# Side-chain substitutions in a minibinder against inosine-5'-monophosphate dehydrogenase

A phenylalanine on the last helix of the target presents its ring beside a stretch of aliphatic side chains bordered by glutamates. The target is inosine-5'-monophosphate dehydrogenase from Eubacteriales, possibly a single domain of it, and the binder is a 64-residue miniprotein. All structures and binding effects described here are computed predictions, not laboratory measurements.

Target sequence: MKIRDIMHYEVVMLNPEDTVKKALDLMNEKKINGAPVVDKYRKLQGIVVKADIYRFLIEEGHYDTYPISNIMTKSVVTADIDEDIVDAAQKIIENNIEAIPILEDKKVVGLLSMENIIEHFIELNKRR

Starting binder: PETPAEVRRRNRVILELVVRALRRGRIGEDELTLRISEDGDLYTFISADGDVYELRVSDLRDDF

Structure prediction before any mutation:
């Protein structure tokens, strides 16, 4: 089973100049815990997760008007959309991360989380 | 109720189990079913071939 088989096309992407407020509001609205940060050509620049936003905002002098480029993780493990789900899960486990950006032809097309993979297997059970 | 940290730990363990079940059990990737007991402690992985793998979350403090 390949990543393309379970990945949702409603994928939130952020730009480095987006504010912390915009990122957090969008994550809350879409009920997601993280998003890839891409340039105007969808080239990966980093990843932002809610935990990083909250850690940033606790520190004095940090405001939700700052750009997310100040908090994003720039060293990012990725997977190709045609990779097997098991291999993607292995990357998530081995790198101790919660989600992994997905690439197609070197462009970001989405983000795959532990929750996405687990829900896929649970939903198969519910449809029986 | 579980905290966010407890949920992440549980999900990581579940994901490790899924990977182990698919690679060790020679189960078809598209035919793996995951069931969770009412108390949330027992995870059962079932292939369409009828192979069954079980894991208790309470046992995971030491390894996989």
């Amino acid at each position: 089973m390949k990543i393309r088989d379970i990945m949702h096309y409603e994928v939130v992407m952020l730009n480095p100049e987006d504010t912390v407020k915009k990122a957090l509001d969008l994550m809350n609205e879409k009920k997601i815990n993280g998003a890839p940060v891409v340039d105007k050509y969808r080239k990966l620049q980093g990843i932002v997760v809610k935990a990083d936003i909250y850690r940033f905002l606790i520190e004095e002098g940090h405001y939700d008007t700052y750009p997310i480029s100040n908090i994003m993780t720039k060293s990012v493990v990725t997977a190709d959309i045609d990779e097997d789900i098991v291999d993607a899960a292995q990357k998530i486990i081995e790198n101790n991360i919660e989600a992994i950006p997905i690439l197609e032809d070197k462009k970001v097309v989405g983000l795959l989380s532990m929750e996405n993979i687990i829900e896929h297997f649970i939903e198969l059970n519910k449809r029986r | 109720p579980e905290t966010p940290a407890e949920v992440r730990r549980r999900n990581r363990v579940i994901l490790e189990l899924v990977v182990r079940a698919l690679r060790r059990g020679r189960i078809g990737e598209d035919e793996l079913t995951l069931r969770i007991s009412e108390d949330g402690d027992l995870y059962t992985f079932i292939s369409a071939d009828g192979d069954v793998y079980e894991l208790r979350v309470s046992d995971l403090r030491d390894d996989f």

That phenylalanine is the target's Phe121. Initially, the binder's first helix lies across the target helices carrying Ile93 and Phe121, and its first strand meets the target's Phe121 and Ile122. Each variant is built from and compared with the incumbent, the best design so far.

## Glu16→Asp

With Glu16→Asp, the binder is predicted to track the incumbent closely. Glu16, in the binder's first helix, rests against the target's Ile93, whereas the shorter aspartate keeps the charge but only grazes it. That contact appears dispensable, and the starting design remains the incumbent.

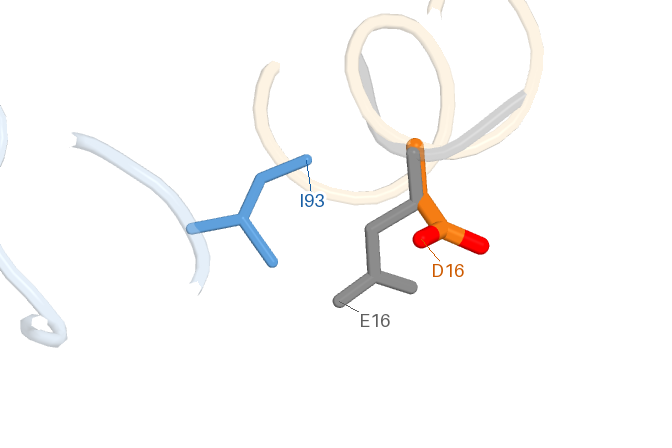
Glu16→Asp beside the target's Ile93, with the old side chain gray, the new one orange and target residues blue. In every panel, a dashed line is a polar contact in that particular model; the description keeps to bonds found in a majority of the models.

## Leu15→His/Val18→Ala

Leu15→His/Val18→Ala seems to diminish predicted affinity and is not retained. In the binder's first helix, Leu15 nestles among the target's Ala89, Ile92, Ile93, Met114 and Ile117, while Val18 meets the target's Phe121. The variant cannot be placed reliably, so its contacts are unknown. A polar ring in a hydrophobic hollow and less bulk against the phenylalanine are both plausible, inseparable causes.

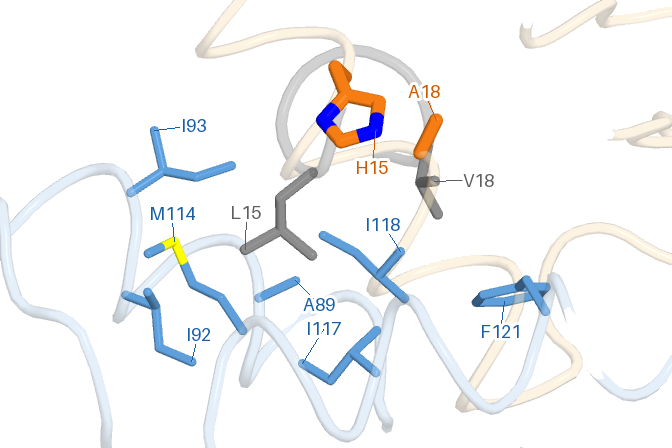
Leu15→His/Val18→Ala laid onto the earlier pose, with target residues including Ile92, Met114 and Phe121.

## Arg12→Phe

For Arg12→Phe, the prediction is no change from the incumbent. Arg12, in the binder's first helix, hydrogen-bonds to the target's Asn96 and the backbone of Ile92 and Ile97. Phenylalanine cannot make these bonds but lies against the same residues and Met114, while the binder's Arg8 gains a bond to the Asn96 backbone. These gains may offset the loss. Arginine stays.

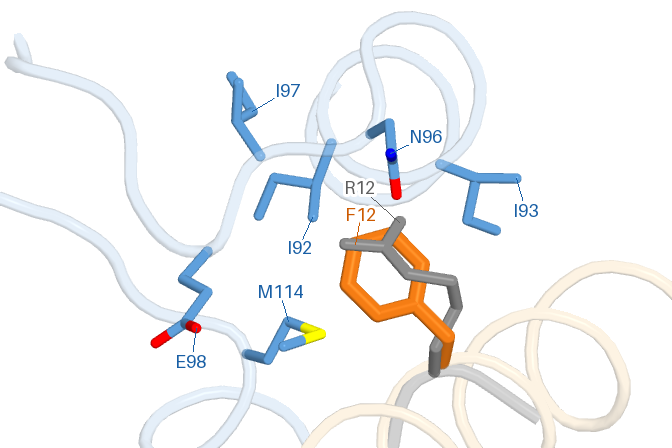
Arg12→Phe with target residues including Ile92, Asn96, Ile97 and Met114.

## Arg8→Tyr/Leu32→Met

Judged against the incumbent, the modelled hold of Arg8→Tyr/Leu32→Met is neither firmer nor looser. Early in the binder's first helix, tyrosine trades the Arg8 salt bridge with the target's Glu98 for contact with Met114. In the first strand, Leu32 leans on the target's Phe121, whereas Met32 forms backbone hydrogen bonds with Phe121 and Glu123. The pose also shifts, obscuring individual effects. Neither substitution is kept.

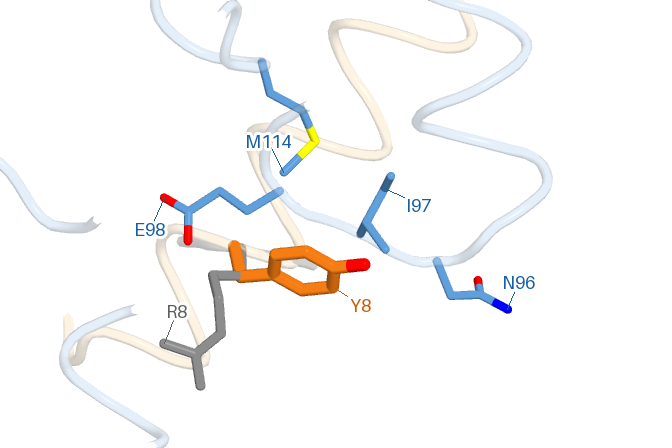
Arg8→Tyr with the target's Asn96, Ile97, Glu98 and Met114.

## Arg35→Gly

In silico, Arg35→Gly looks like an even trade. Arg35, in the binder's first strand, sits near the like-charged target residue Arg128. Glycine removes that pairing and only brushes the target's Asn125. Either the repulsion is minor or glycine's poor strand propensity may cancel the relief. The incumbent stands.

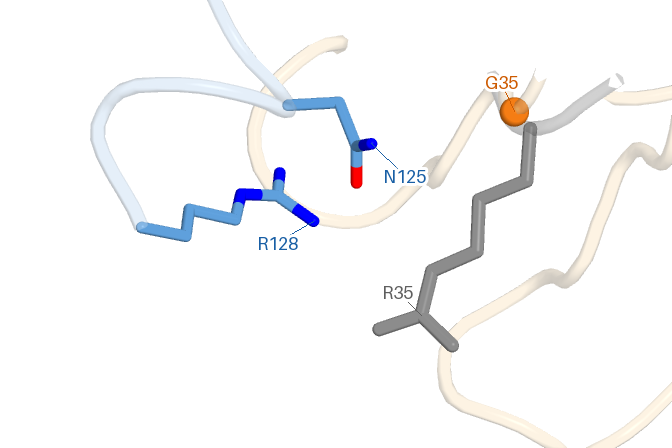
Arg35→Gly with the target's Asn125 and Arg128.

## Leu15→Gln/Val19→Leu

A binder carrying Leu15→Gln/Val19→Leu is expected to underperform the incumbent, and the pair is dropped. Leu15 occupies the target's hydrophobic hollow, and Val19, one turn along, touches the target's Ala89 and Ile93. No dependable pose emerges for the variant. Burying a polar amide may be costly, echoing the histidine variant, but the larger leucine could also contribute.

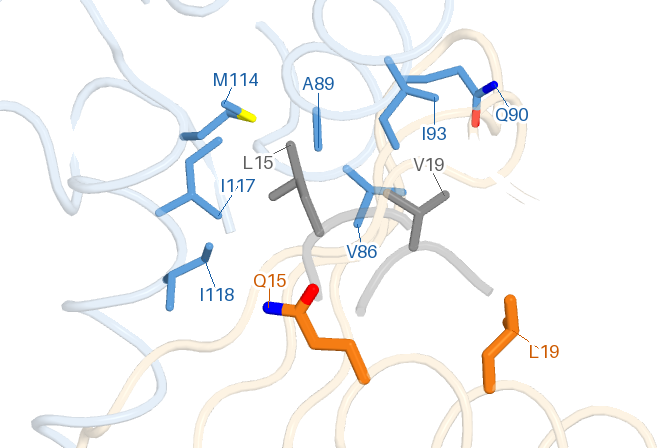
Leu15→Gln/Val19→Leu laid onto the earlier pose, with target residues including Ala89, Ile93 and Met114.

## Glu16→Asp/Val19→Ile

Glu16→Asp/Val19→Ile seems to leave predicted affinity intact. Aspartate again withdraws from the target's Ile93, while isoleucine keeps the valine's contacts with Ala89 and Ile93 and also reaches Val86. Since Glu16→Asp alone is neutral, binder position 19 apparently tolerates the extra carbon without profiting. Neither substitution is carried forward.

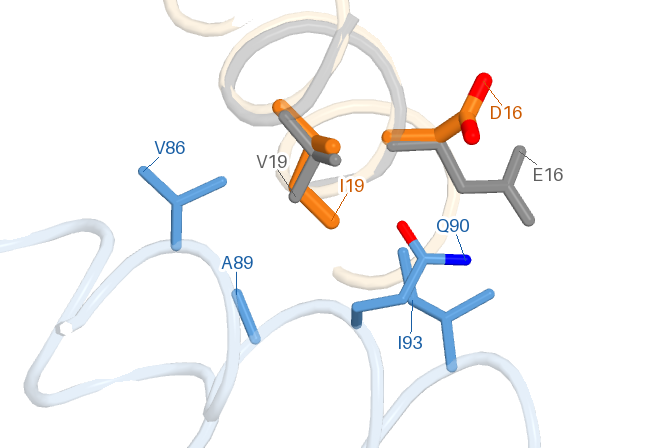
Glu16→Asp/Val19→Ile with the target's Val86, Ala89, Gln90 and Ile93.

## Glu16→Ala

For Glu16→Ala, the computed result is an improvement on the incumbent. Alanine, like aspartate, all but loses the glutamate's contact with the target's Ile93, so shortening alone is an unlikely explanation. It also removes a charge beside a nonpolar surface and favors helix formation, and either may help. Elsewhere, the binder's Ile36 and Leu60 gain contact with the target's Lys126 and Ile118, respectively. This variant becomes the incumbent.

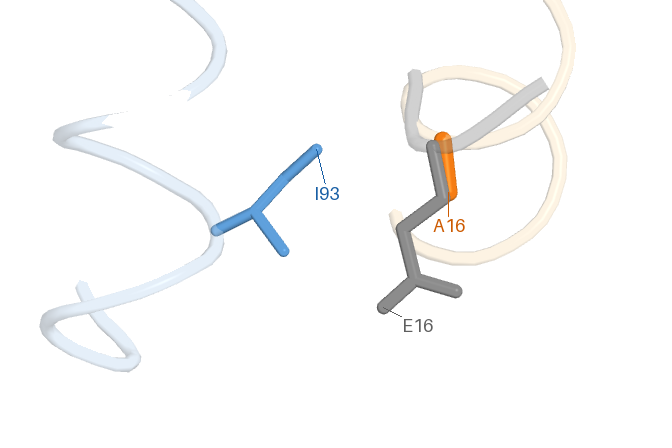
Glu16→Ala beside the target's Ile93.

## Arg8→Leu

Relative to the incumbent, the predicted hold of Arg8→Leu is far looser. The binder's Arg8 now touches the target's Met114 as well as pairing with Glu98. Leucine retains only an uncharged contact with Glu98, and the pose shifts. The earlier tyrosine variant loses the salt bridge without penalty, though in another background, so the cost may come from losing both the bridge and the reach to Met114. Arginine is retained.

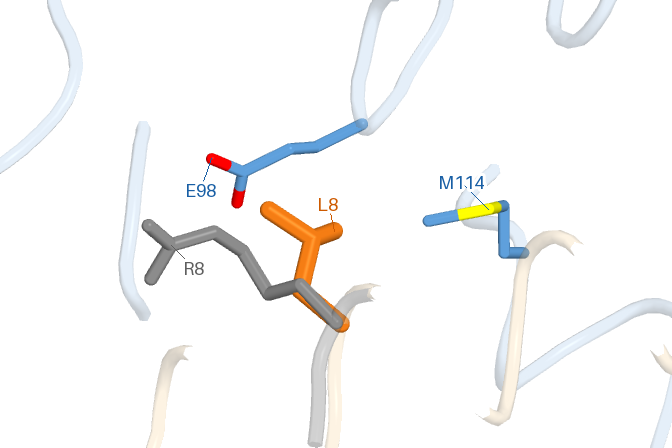
Arg8→Leu with the target's Glu98 and Met114.

## Ile27→Glu/Asp62→Ser

Assessed computationally, Ile27→Glu/Asp62→Ser looks like an upgrade. Ile27, in the binder's second helix, touches the target's Phe121, but glutamate has no lasting partner. In the binder's C-terminal loop, Asp62 has no lasting partner either, and serine only skims the target's Asn33. The binder's Leu15 also loses the target's Ala89. These contacts do not explain the gain, and neither substitution can be credited alone. Both enter the incumbent.

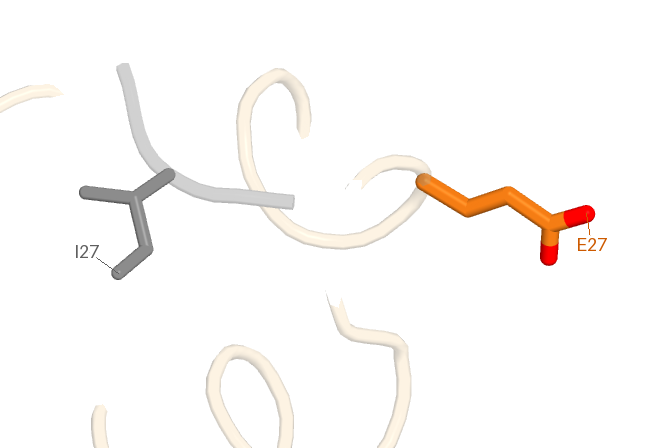
Ile27→Glu, with the old binder laid onto the new pose and no target residue near enough to draw.

## Leu15→Phe/Leu60→Arg

With Leu15→Phe/Leu60→Arg included, the binder is predicted to fall short of the incumbent. Phenylalanine keeps the leucine's neighbors in the target's hollow and adds Ala89. In the binder's third helix, arginine exchanges the Leu60 contacts with the target's Glu115 and Ile118 for a salt bridge to Glu119. The binder's Asn11 meanwhile loses the target's Met114 and Glu115. Crowding by the ring or lost nonpolar cover on Ile118 could be responsible. Both leucines stay.

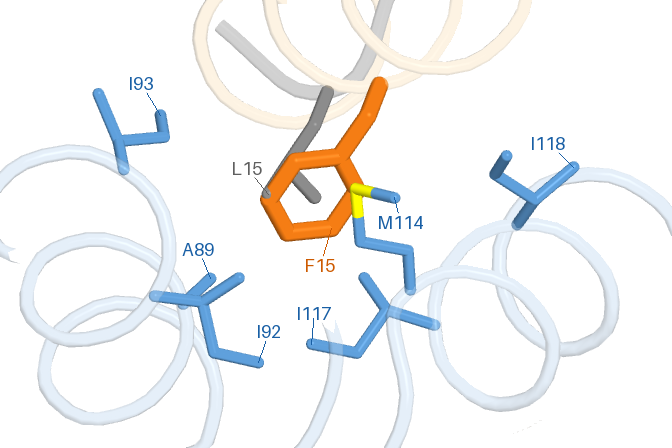
Leu15→Phe with target residues including Ala89, Ile92, Ile93, Met114 and Ile117.

## Asp63→Ser

Asp63→Ser appears to leave modelled affinity unchanged. Asp63, in the binder's C-terminal loop, lightly touches the target's Ile32 and Asn33. Serine makes a backbone hydrogen bond with Asn33 and contacts Glu115. Such a bond needs no particular side chain, which may be why serine offers no advantage. It is not adopted.

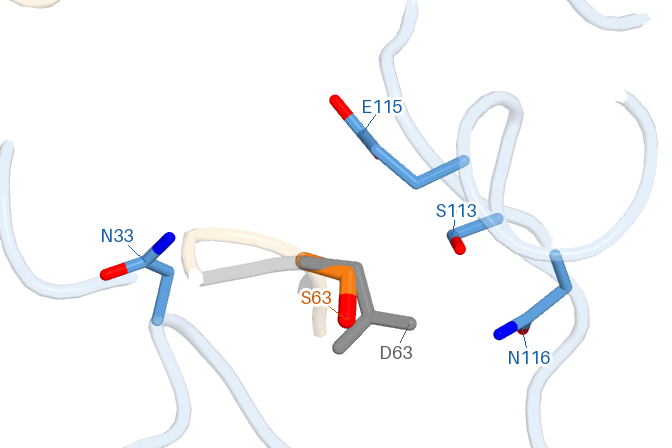
Asp63→Ser with the target's Asn33, Ser113, Glu115 and Asn116.

## Val18→Thr

For Val18→Thr, the calculation shows no change from the incumbent. Both side chains extend from the binder's first helix to the target's Phe121. Threonine has nearly the shape of valine, suggesting that this position accepts a hydroxyl when the fit is preserved. Valine remains.

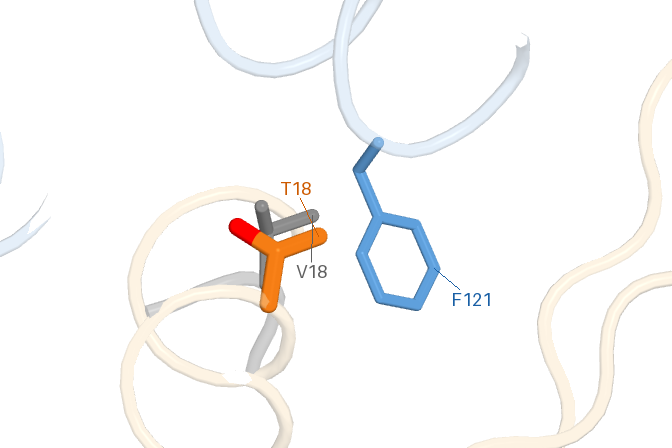
Val18→Thr beside the target's Phe121.

## Arg12→Trp

Compared with the incumbent, Arg12→Trp has a much weaker predicted grip and is discarded. The arginine's hydrogen bonds to the target's Ile92 and Ile97 backbone give way to ring contacts with Ile92, Ile93, Asn96, Ile97 and Met114. Phenylalanine forfeits those bonds without penalty in the starting background, so the larger indole may be the problem. Consistent with crowding, the binder's Arg8 loses the target's Met114.

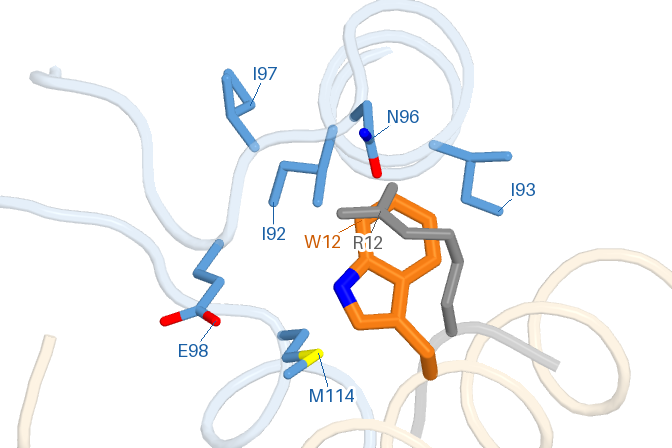
Arg12→Trp with target residues including Ile92, Ile93, Asn96 and Met114.

## Ile14→Val

In silico, Ile14→Val looks neutral. Both residues reach from the binder's first helix to the target's Ile118, so isoleucine's additional carbon seems unnecessary for this nonpolar contact. The incumbent is unchanged.

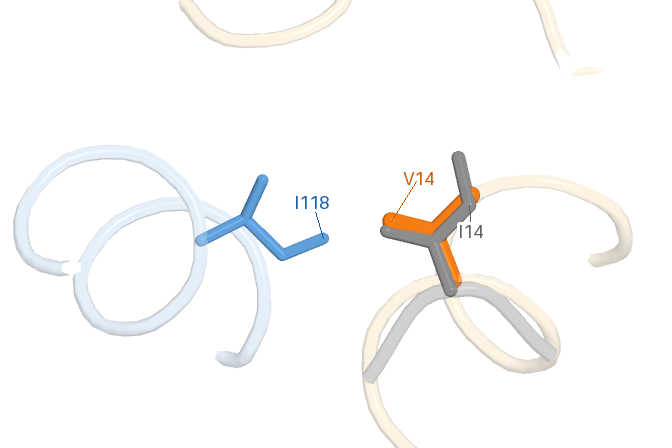
Ile14→Val beside the target's Ile118.

## Phe45→Tyr

A binder containing Phe45→Tyr is expected to underperform the incumbent by a wide margin. Phe45, in the binder's second strand, sits against the target's Phe121 and Ile122, which tyrosine scarcely reaches. The binder's Leu32, Leu34 and Ile36 also lose the target's Phe121, Ile122 and Lys126, respectively. The hydroxyl may fit poorly in this nonpolar cluster and ease the sheet away from the target helix. Phenylalanine is kept.

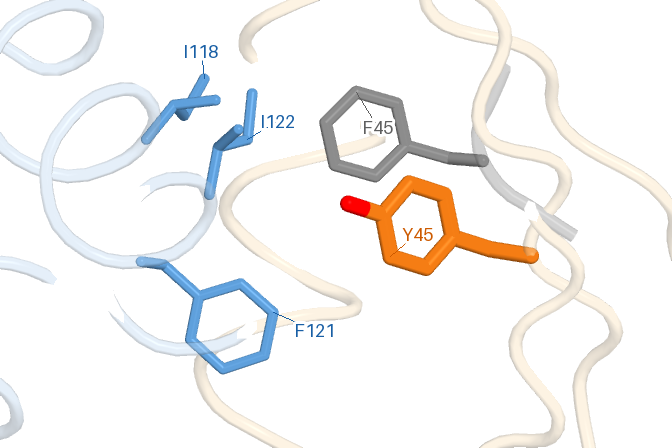
Phe45→Tyr with the target's Ile118, Phe121 and Ile122.

## Asn11→Lys

Asn11→Lys seems to enhance predicted affinity. Asn11, in the binder's first helix, touches the target's Met114 and hydrogen-bonds to Glu115. Lysine lies along both and forms a salt bridge with Glu115, so its nonpolar stem and charged tip plausibly suit this border between hydrophobic and acidic surface. The binder's Phe45 and Leu55 gain contact with the target's Ile118, while Leu15 loses it and Arg8 loses Met114. The substitution is retained.

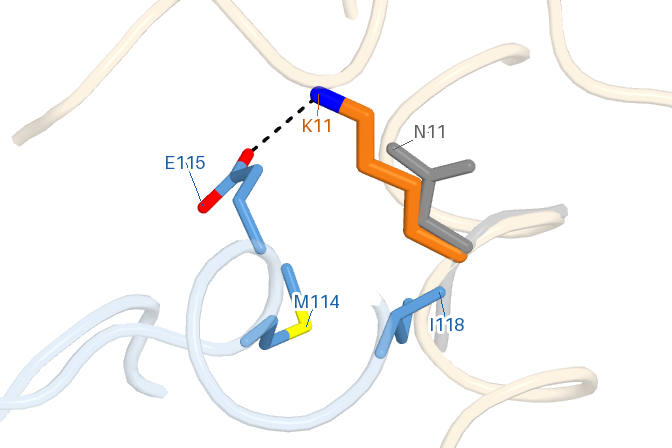
Asn11→Lys with the target's Met114, Glu115 and Ile118.

## The resulting design

The best design combines Asn11→Lys/Glu16→Ala/Ile27→Glu/Asp62→Ser. It has a confidently modelled interface and is predicted to bind far better than the starting design.

Final binder: PETPAEVRRRKRVILALVVRALRRGREGEDELTLRISEDGDLYTFISADGDVYELRVSDLRSDF

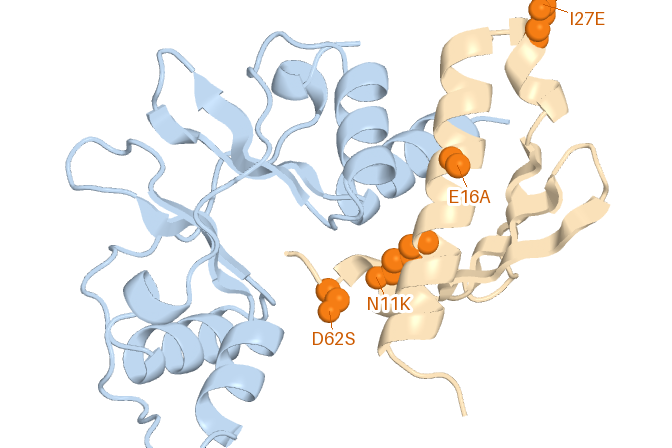
The final complex, with the target pale blue, the binder pale orange and side chains that differ from the start as orange spheres.

## What the target wants from a binder

The predictions favor a closely fitted nonpolar center. The binder's Leu15 fills the hollow formed by the target's Ile92, Ile93, Met114 and Ile117, and every replacement fares worse, although always alongside a second substitution. The binder's Phe45 covers the target's Ile118, Phe121 and Ile122, supported by Ile14, Val18, Leu22, Leu32, Leu34 and Leu60 along the same target helix. Binder positions 14, 18 and 19 tolerate conservative changes.

At the rim, the predictions favor long, positive side chains on the binder: Arg8 facing the target's Glu98, Lys11 facing Glu115, and Arg12 bonding to the backbone around Asn96. Alanine is preferred to either acid at binder position 16. The binder's tail bonds to the target's Asn33 and sets Phe64 against Val49, Ala99 and Leu111, a contact no variant tests.

The clearest things to avoid in the binder are leucine at position 8, tryptophan at 12 and tyrosine at 45, with polar residues at 15 also suspect. Additional contacts are not enough: the predictions favor side chains that match the local chemistry without disturbing their neighbors' fit.